# Reading a minibinder's interface with FliJ

Let's begin with the surface our binder covers: two helices and the short loop between them, offering a hydrophobic patch bordered by charged side chains. It belongs to the flagellar protein FliJ from a Deltaproteobacteria bacterium. Against it lie two helices of a 70-residue minibinder.

Here is the target: MMKKFKFRLDPIVRFRRYRERIALIDLAATKRKLIEATNKIQQIEQDRKTTAIEVDQRQAEGMAVRDFCTYAAYMERLYREEESGNEYLAEIEKTIKEKQKVAEVERTRKKTLVRLKEIEYAEYSKKLELSEQKAADELLGLRRRPEKFVIV

And here is the starting binder: SKEEAEEFQEQAKRFFRFMRKRIRKASKSGSEDDKEYVPRLKRILKRFQEMMKKYKKESSEDEDEDEDDD

Predicted starting complex, target first:
């Protein structure tokens, strides 16, 4: 009876899968921040357009200097917020590229060990097949010795 | 007050600079969704200049009441 397949580096495979999973979770969290920041910038852009429509209409109706100052301050704030938001987006995009590299490294490290495990399993399967053939030959009473040097 | 008028003119200068920069940036982007946005900003800026001319003229009337006599 042949022993079960056991890969000696299985604990390291589990560690590499854990590292890959952590890297992917971290990348996904950063991608969610990108979506949120993009949505905020889109809202600021919409607010700019809406405010421009209001100012245009109010100017046509006659706008007091005090009302203009209020709108001007608000429009300048929207500009600053949009600029800050775009700078934050650039930081997030850089962070995503960095985390993508980390995730790819961890994926490669895991795949290397998984491939080694596949190779060892193939060797085990070959040995198991030869053992089963030998047992079948013994049941049939085959006493023939190989005439050639055959390593089994 | 005179200090309030000076503060307003400085705020107006900042706003004018921001609006011109904004118009230039929006004109270069060429977004089809914003076909009316650039013309609207230009109108806002033009009417703002007209308001500032009127405001400045009224402020100077106390000082230059009959200066147009040649």
């Amino acid at each position: 009876m042949m022993k079960k397949f056991k890969f000696r580096l299985d604990p390291i495979v589990r560690f590499r899968r854990y590292r890959e999973r952590i890297a992917l979770i971290d990348l996904a969290a950063t991608k969610r921040k990108l979506i949120e920041a993009t949505n905020k910038i889109q809202q600021i852009e919409q607010d700019r357009k809406t405010t421009a429509i209001e100012v245009d209409q109010r100017q046509a109706e006659g706008m007091a200097v005090r009302d203009f100052c209020t709108y001007a301050a608000y429009m300048e704030r929207l500009y600053r917020e949009e600029e800050s938001g775009n700078e934050y987006l650039a930081e997030i995009e850089k962070t995503i590229k960095e985390k993508q590299k980390v995730a790819e490294v961890e994926r490669t490290r895991k795949k290397t060990l998984v491939r080694l495990k596949e190779i060892e399993y193939a060797e085990y399967s070959k040995k198991l097949e030869l053992s089963e053939q030998k047992a079948a030959d013994e049941l049939l009473g085959l006493r023939r010795r190989p005439e050639k040097f055959v390593i089994v | 007050s005179k200090e309030e008028a000076e503060e307003f003119q400085e705020q107006a200068k900042r706003f004018f600079r921001f609006m011109r920069k904004r118009i230039r940036k929006a004109s270069k982007s060429g977004s089809e969704d914003d076909k009316e946005y650039v013309p609207r900003l230009k109108r806002i800026l033009k009417r703002f200049q007209e308001m500032m001319k009127k405001y400045k003229k009224e402020s100077s009337e106390d000082e230059d009441e009959d200066e147009d006599d040649d």

Every structure you will meet, and every gain, loss or tie, is a computational estimate, with nothing measured.

At the outset, the binder's first helix lies along the target stretch from V65 to E82. Its second helix follows the target from R48 to A60 and reaches across to V65 and F68. Each variant is made from the best design so far, which I'll call the working design, and is compared with it.

## 1. F15T

Should the binder carry F15T, its predicted affinity holds steady. The phenylalanine, in the first helix, rests against target F68, A72, M75 and E76, with a backbone hydrogen bond to E76. The smaller threonine keeps only F68 and A72. Elsewhere, binder F8 gains target R66 and binder I44 gains target F68, while other contacts slip. The full ring seems dispensable, but a tie leaves the working design unchanged.

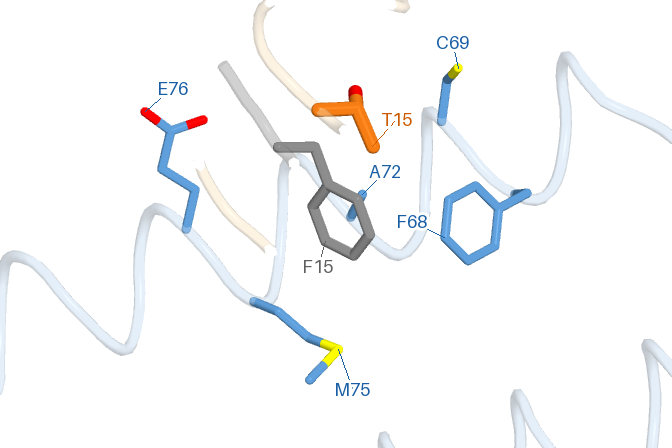
F15T beside target F68, A72, M75 and E76, with the old side chain gray, the new one orange and the target's residues blue. These views use one predicted model apiece and draw its polar contacts as dashes; the text follows the consensus of the predictions, so the two can differ.

## 2. Y37H

For the Y37H variant, binding probably persists unchanged. This second-helix tyrosine hydrogen-bonds to target R48 and lies against R48 and K49. The shorter histidine retains only K49, so the bond to R48 apparently contributes little. We stay with tyrosine.

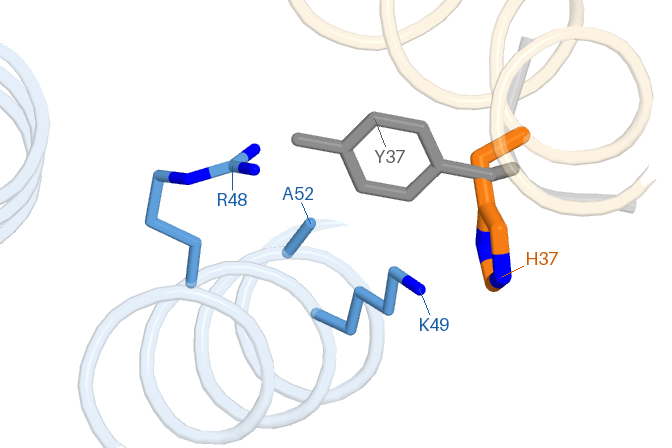
Y37H with target R48, K49 and A52.

## 3. F18H

The binder with F18H is predicted to match the working design. Histidine takes over the phenylalanine's contacts from the first helix to target E76 and Y79, and binder K21 picks up a salt bridge to target E83. A flat ring seems to serve here even when it is polar. We keep F18.

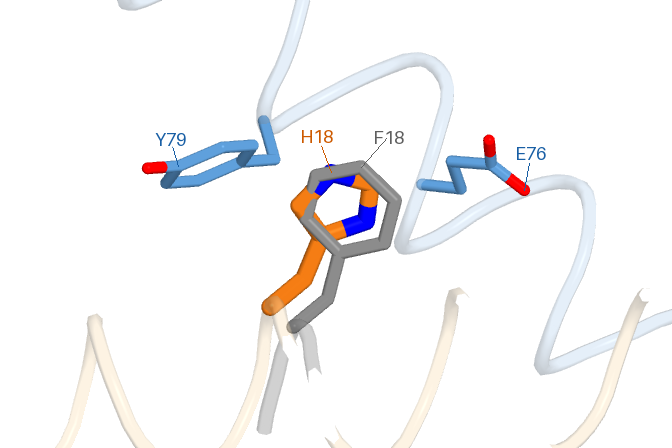
F18H with target E76 and Y79.

## 4. L41S

Once L41S is in place, the binder is expected to bind far more loosely. This second-helix leucine only grazes target A52, yet with serine the complex cannot be modelled reliably. So slight a contact doesn't explain the loss. Perhaps the leucine supports the binder's own hydrophobic core, as a small polar residue could not. Leucine stays.

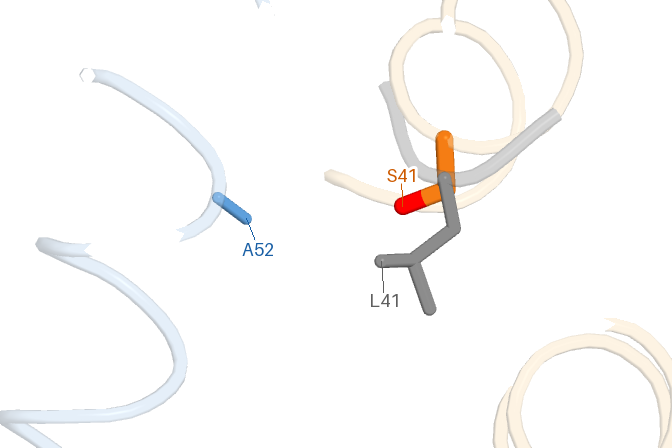
L41S laid onto the earlier design's pose, with target A52.

## 5. R47E

Should R47E be made, predicted recognition of the target deteriorates sharply. From the second helix, the arginine forms a salt bridge with target D56, hydrogen-bonds to its backbone, and leans on Q59 and A60. With glutamate, no dependable arrangement emerges. The likely trouble is that we have removed those bonds and put a negative charge beside an aspartate. We retain the arginine.

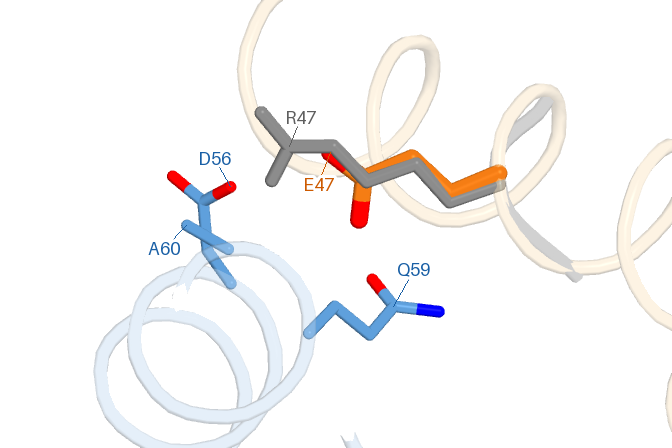
R47E laid onto the earlier design's pose, with target D56, Q59 and A60.

## 6. Y55V

Should the binder carry Y55V, its computed affinity stays about level. We are near the end of the second helix, where tyrosine and valine alike just brush target V65. There seems to be little contact to lose, and valine is not carried forward.

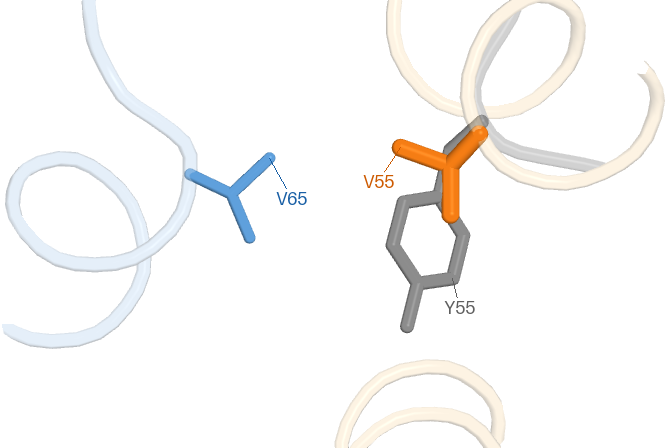
Y55V with target V65.

## 7. F48P

For the F48P variant, modelled binding deteriorates greatly. The phenylalanine, in the second helix, sits against target F68, and so does the proline. But binder I44 loses its packing on target Q59, and binder M51 loses target F68, despite new contacts along the first helix. Proline lacks the backbone NH that a helix needs, so I suspect it distorts this stretch. We discard it.

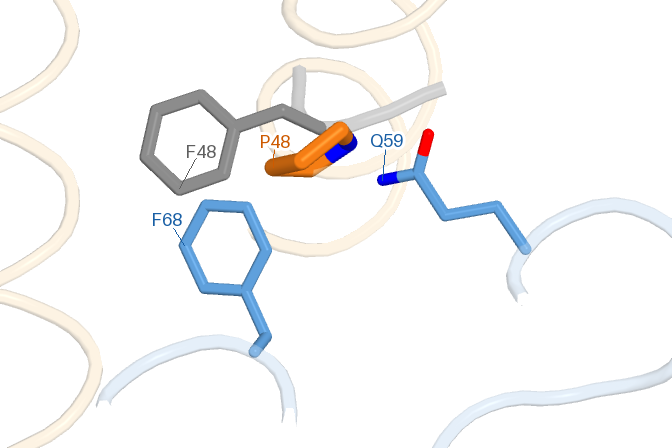
F48P with target Q59 and F68.

## 8. I44M

The binder with I44M is predicted to outbind the working design. Isoleucine, midway along the second helix, contacts target A52, V55, D56 and Q59. Methionine gives up A52 and D56, keeps V55 and Q59 along with the backbone hydrogen bond to Q59, and reaches F68 and M75.

Notice that it now spans both target helices. A long, flexible, unbranched side chain plausibly fits this hydrophobic patch better. Meanwhile, binder M19 gains target Y79, binder Y37 gains target A52, and binder R22 forms a salt bridge with target E83. This becomes our working design.

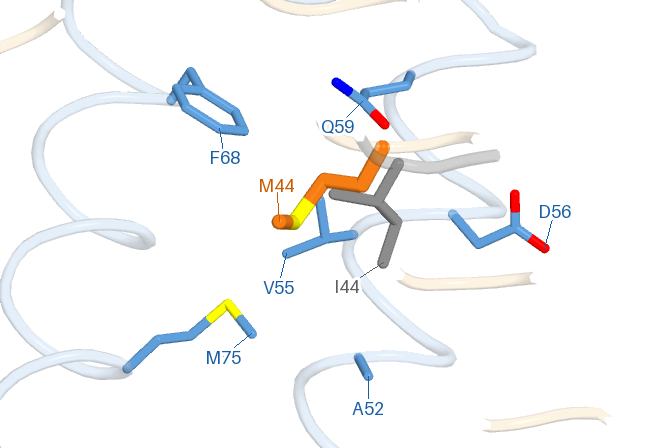
I44M with target A52, V55, D56, Q59, F68 and M75.

## 9. Y55Q

Once Y55Q is introduced, the binder is expected to hold the target much more loosely. In the current working design, the tyrosine has settled against target V65, which glutamine hardly reaches. Valine was tolerated earlier, though without M44, so this position may need hydrophobic character more than size. The tyrosine remains.

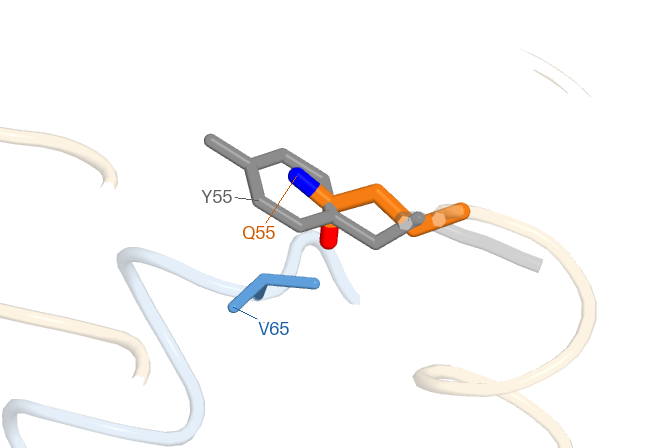
Y55Q with target V65.

## 10. F18I

Should F18I be made, predicted recognition deteriorates. The phenylalanine now lies against target E76, Y79 and R80. With isoleucine the binder docks differently, and residue 18 meets target F68 instead. Recall that histidine preserved the contacts to E76 and Y79: a flat ring may matter more here than hydrophobicity. We leave isoleucine behind.

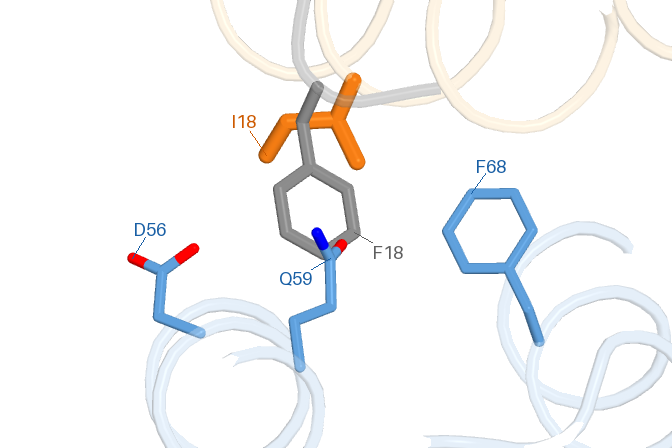
F18I with the old binder laid onto the new pose, showing target D56, Q59 and F68.

## 11. E4P

Should the binder carry E4P, its predicted affinity falls steeply. Near the start of the first helix, the glutamate pairs with the positive charge of target R66. Proline makes no lasting contact, and binder M51 also loses target M63. The missing salt bridge may be responsible, or proline's effect on the backbone, and this variant cannot separate them. E4 stays.

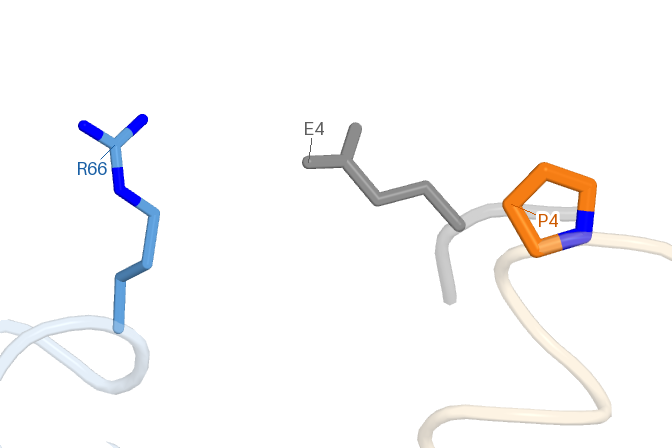
E4P with target R66.

## 12. R40K

For the R40K variant, computed binding is far poorer. This second-helix arginine lies across target A52 and I53 and forms a salt bridge with D56. Lysine preserves the charge, yet yields no trustworthy model of the complex. Arginine's longer reach and broad, flat tip may be needed to pack and pair at once, and we keep it.

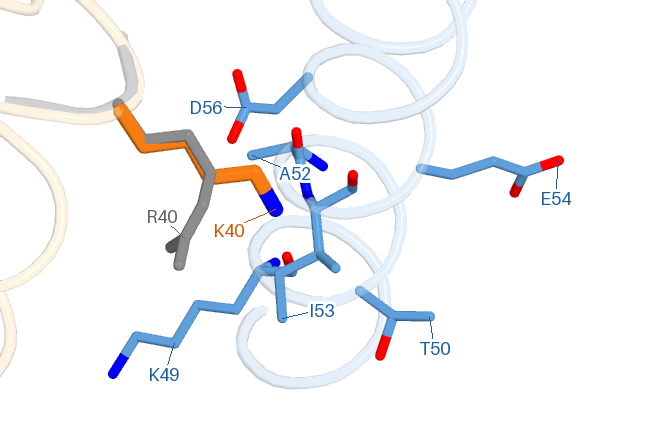
R40K laid onto the earlier design's pose, with target residues including A52, I53 and D56.

## 13. Y37G

The binder with Y37G is predicted to match the working design. By now the tyrosine hydrogen-bonds to target R48 and Y79 and packs against R48, K49 and A52. Glycine maintains none of this. Together with the histidine result, that suggests a position can look busy and contribute little. The working design is unchanged.

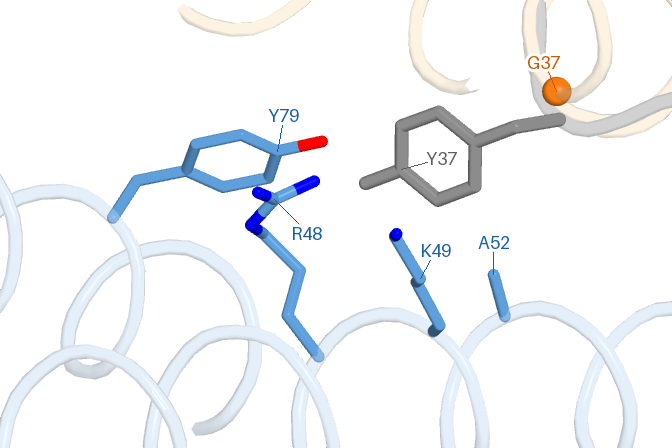
Y37G with target R48, K49, A52 and Y79.

## 14. Q11N

Once Q11N is made, the binder is expected to bind far more weakly. This first-helix glutamine rests on target C69. Asparagine offers the same amide on a chain one carbon shorter, and the binder's placement becomes uncertain. Lost reach could explain it, as could asparagine's lower helix propensity. Glutamine stays.

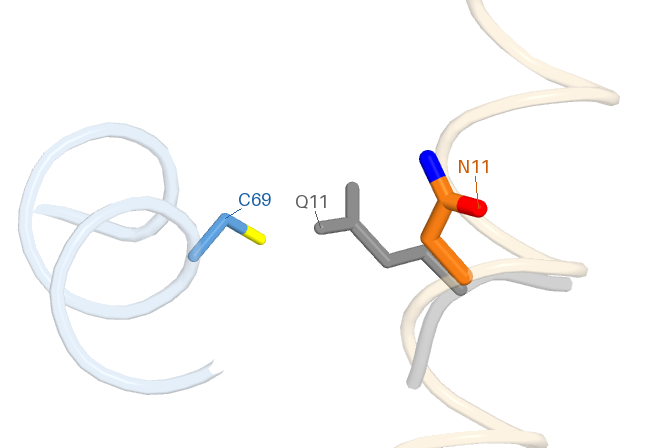
Q11N laid onto the earlier design's pose, with target C69.

## 15. F48G

Should F48G be made, predicted recognition improves. The phenylalanine presses on target F68, whereas glycine only skims Q59 and F68. Binder F16 now reaches target F68 from the first helix, while binder M44 loses that contact and binder M51 loses target M63.

The contacts don't fully explain the gain, but removing the ring may let the binder settle differently around target F68. Proline also removed the ring and fared badly. Glycine, though itself a weak helix former, keeps the backbone NH and forces no kink. F48G joins I44M in the working design.

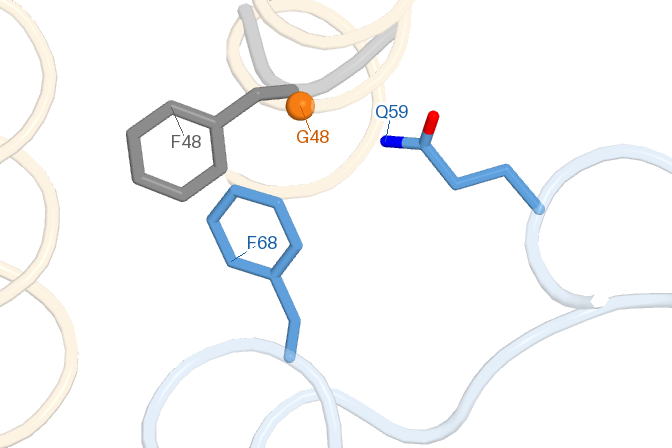
F48G with target Q59 and F68.

## 16. E32L

Should the binder carry E32L, its modelled affinity holds steady. From the loop between the binder's helices, the glutamate makes a salt bridge with target K49. Leucine finds no consistent partner. A charge pair at the rim, probably exposed to water, seems to be worth little. We continue with E32.

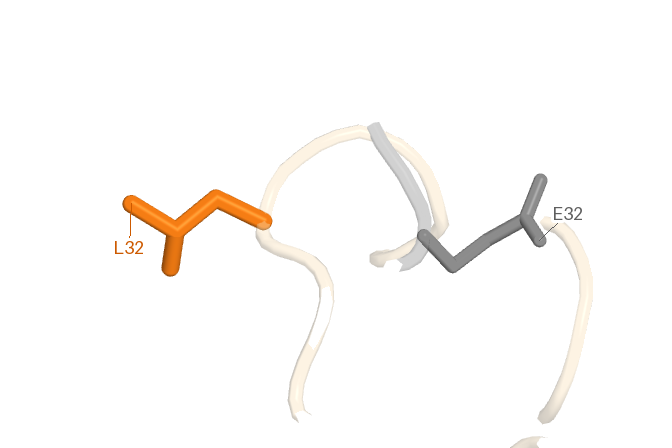
E32L with the old binder laid onto the new pose and no target residue near enough to be drawn.

## 17. Y55W

For the Y55W variant, binding probably remains about the same. Tryptophan covers target V65 as tyrosine does, and binder R14 gains a salt bridge to target E76. This fits a preference for a hydrophobic side chain, with no reward for extra bulk. We keep the tyrosine.

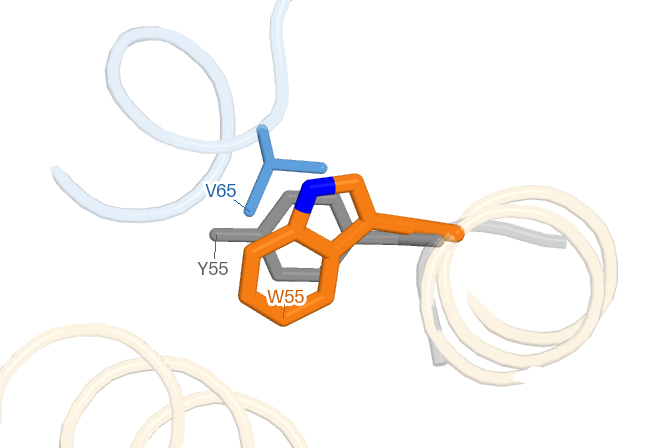
Y55W with target V65.

## What this target wants

The best design overall is I44M+F48G. It is predicted to bind far better than the starting binder, and its interface is modelled with confidence.

Its sequence is: SKEEAEEFQEQAKRFFRFMRKRIRKASKSGSEDDKEYVPRLKRMLKRGQEMMKKYKKESSEDEDEDEDDD

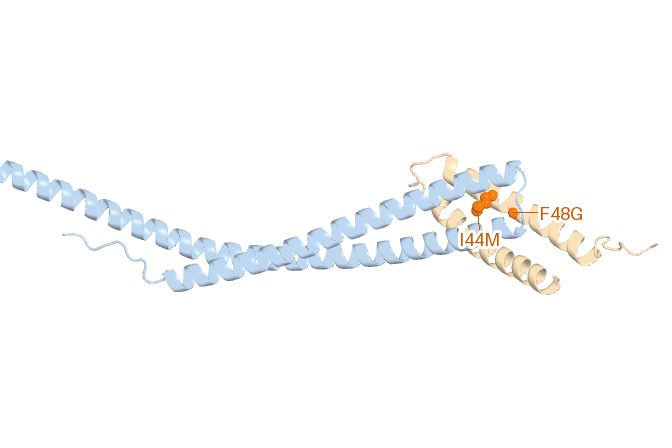
The whole final complex, with the target pale blue, the binder pale orange and the side chains that differ from the start as orange spheres.

So what do the predictions favor? At the hydrophobic center, they favor methionine at binder position 44, against target V55 and M75. With that in place, they prefer glycine to phenylalanine at 48, and binder F15, F16 and M51 surround target F68.

Around the center, they favor arginine at binder positions 40 and 47 facing target D56, glutamine at 11 against target C69, and glutamate at 4 near target R66. Binder position 18 suits a flat ring beside target E76 and Y79, position 55 a hydrophobic side chain at target V65, and position 41 its leucine. Binder positions 15, 32 and 37 look more forgiving.

Finally, the predictions argue against proline at binder positions 4 and 48, negative charge at 47, serine at 41, glutamine at 55 and isoleucine at 18. Even conservative changes deserve caution, since both R40K and Q11N bring large predicted losses in binding.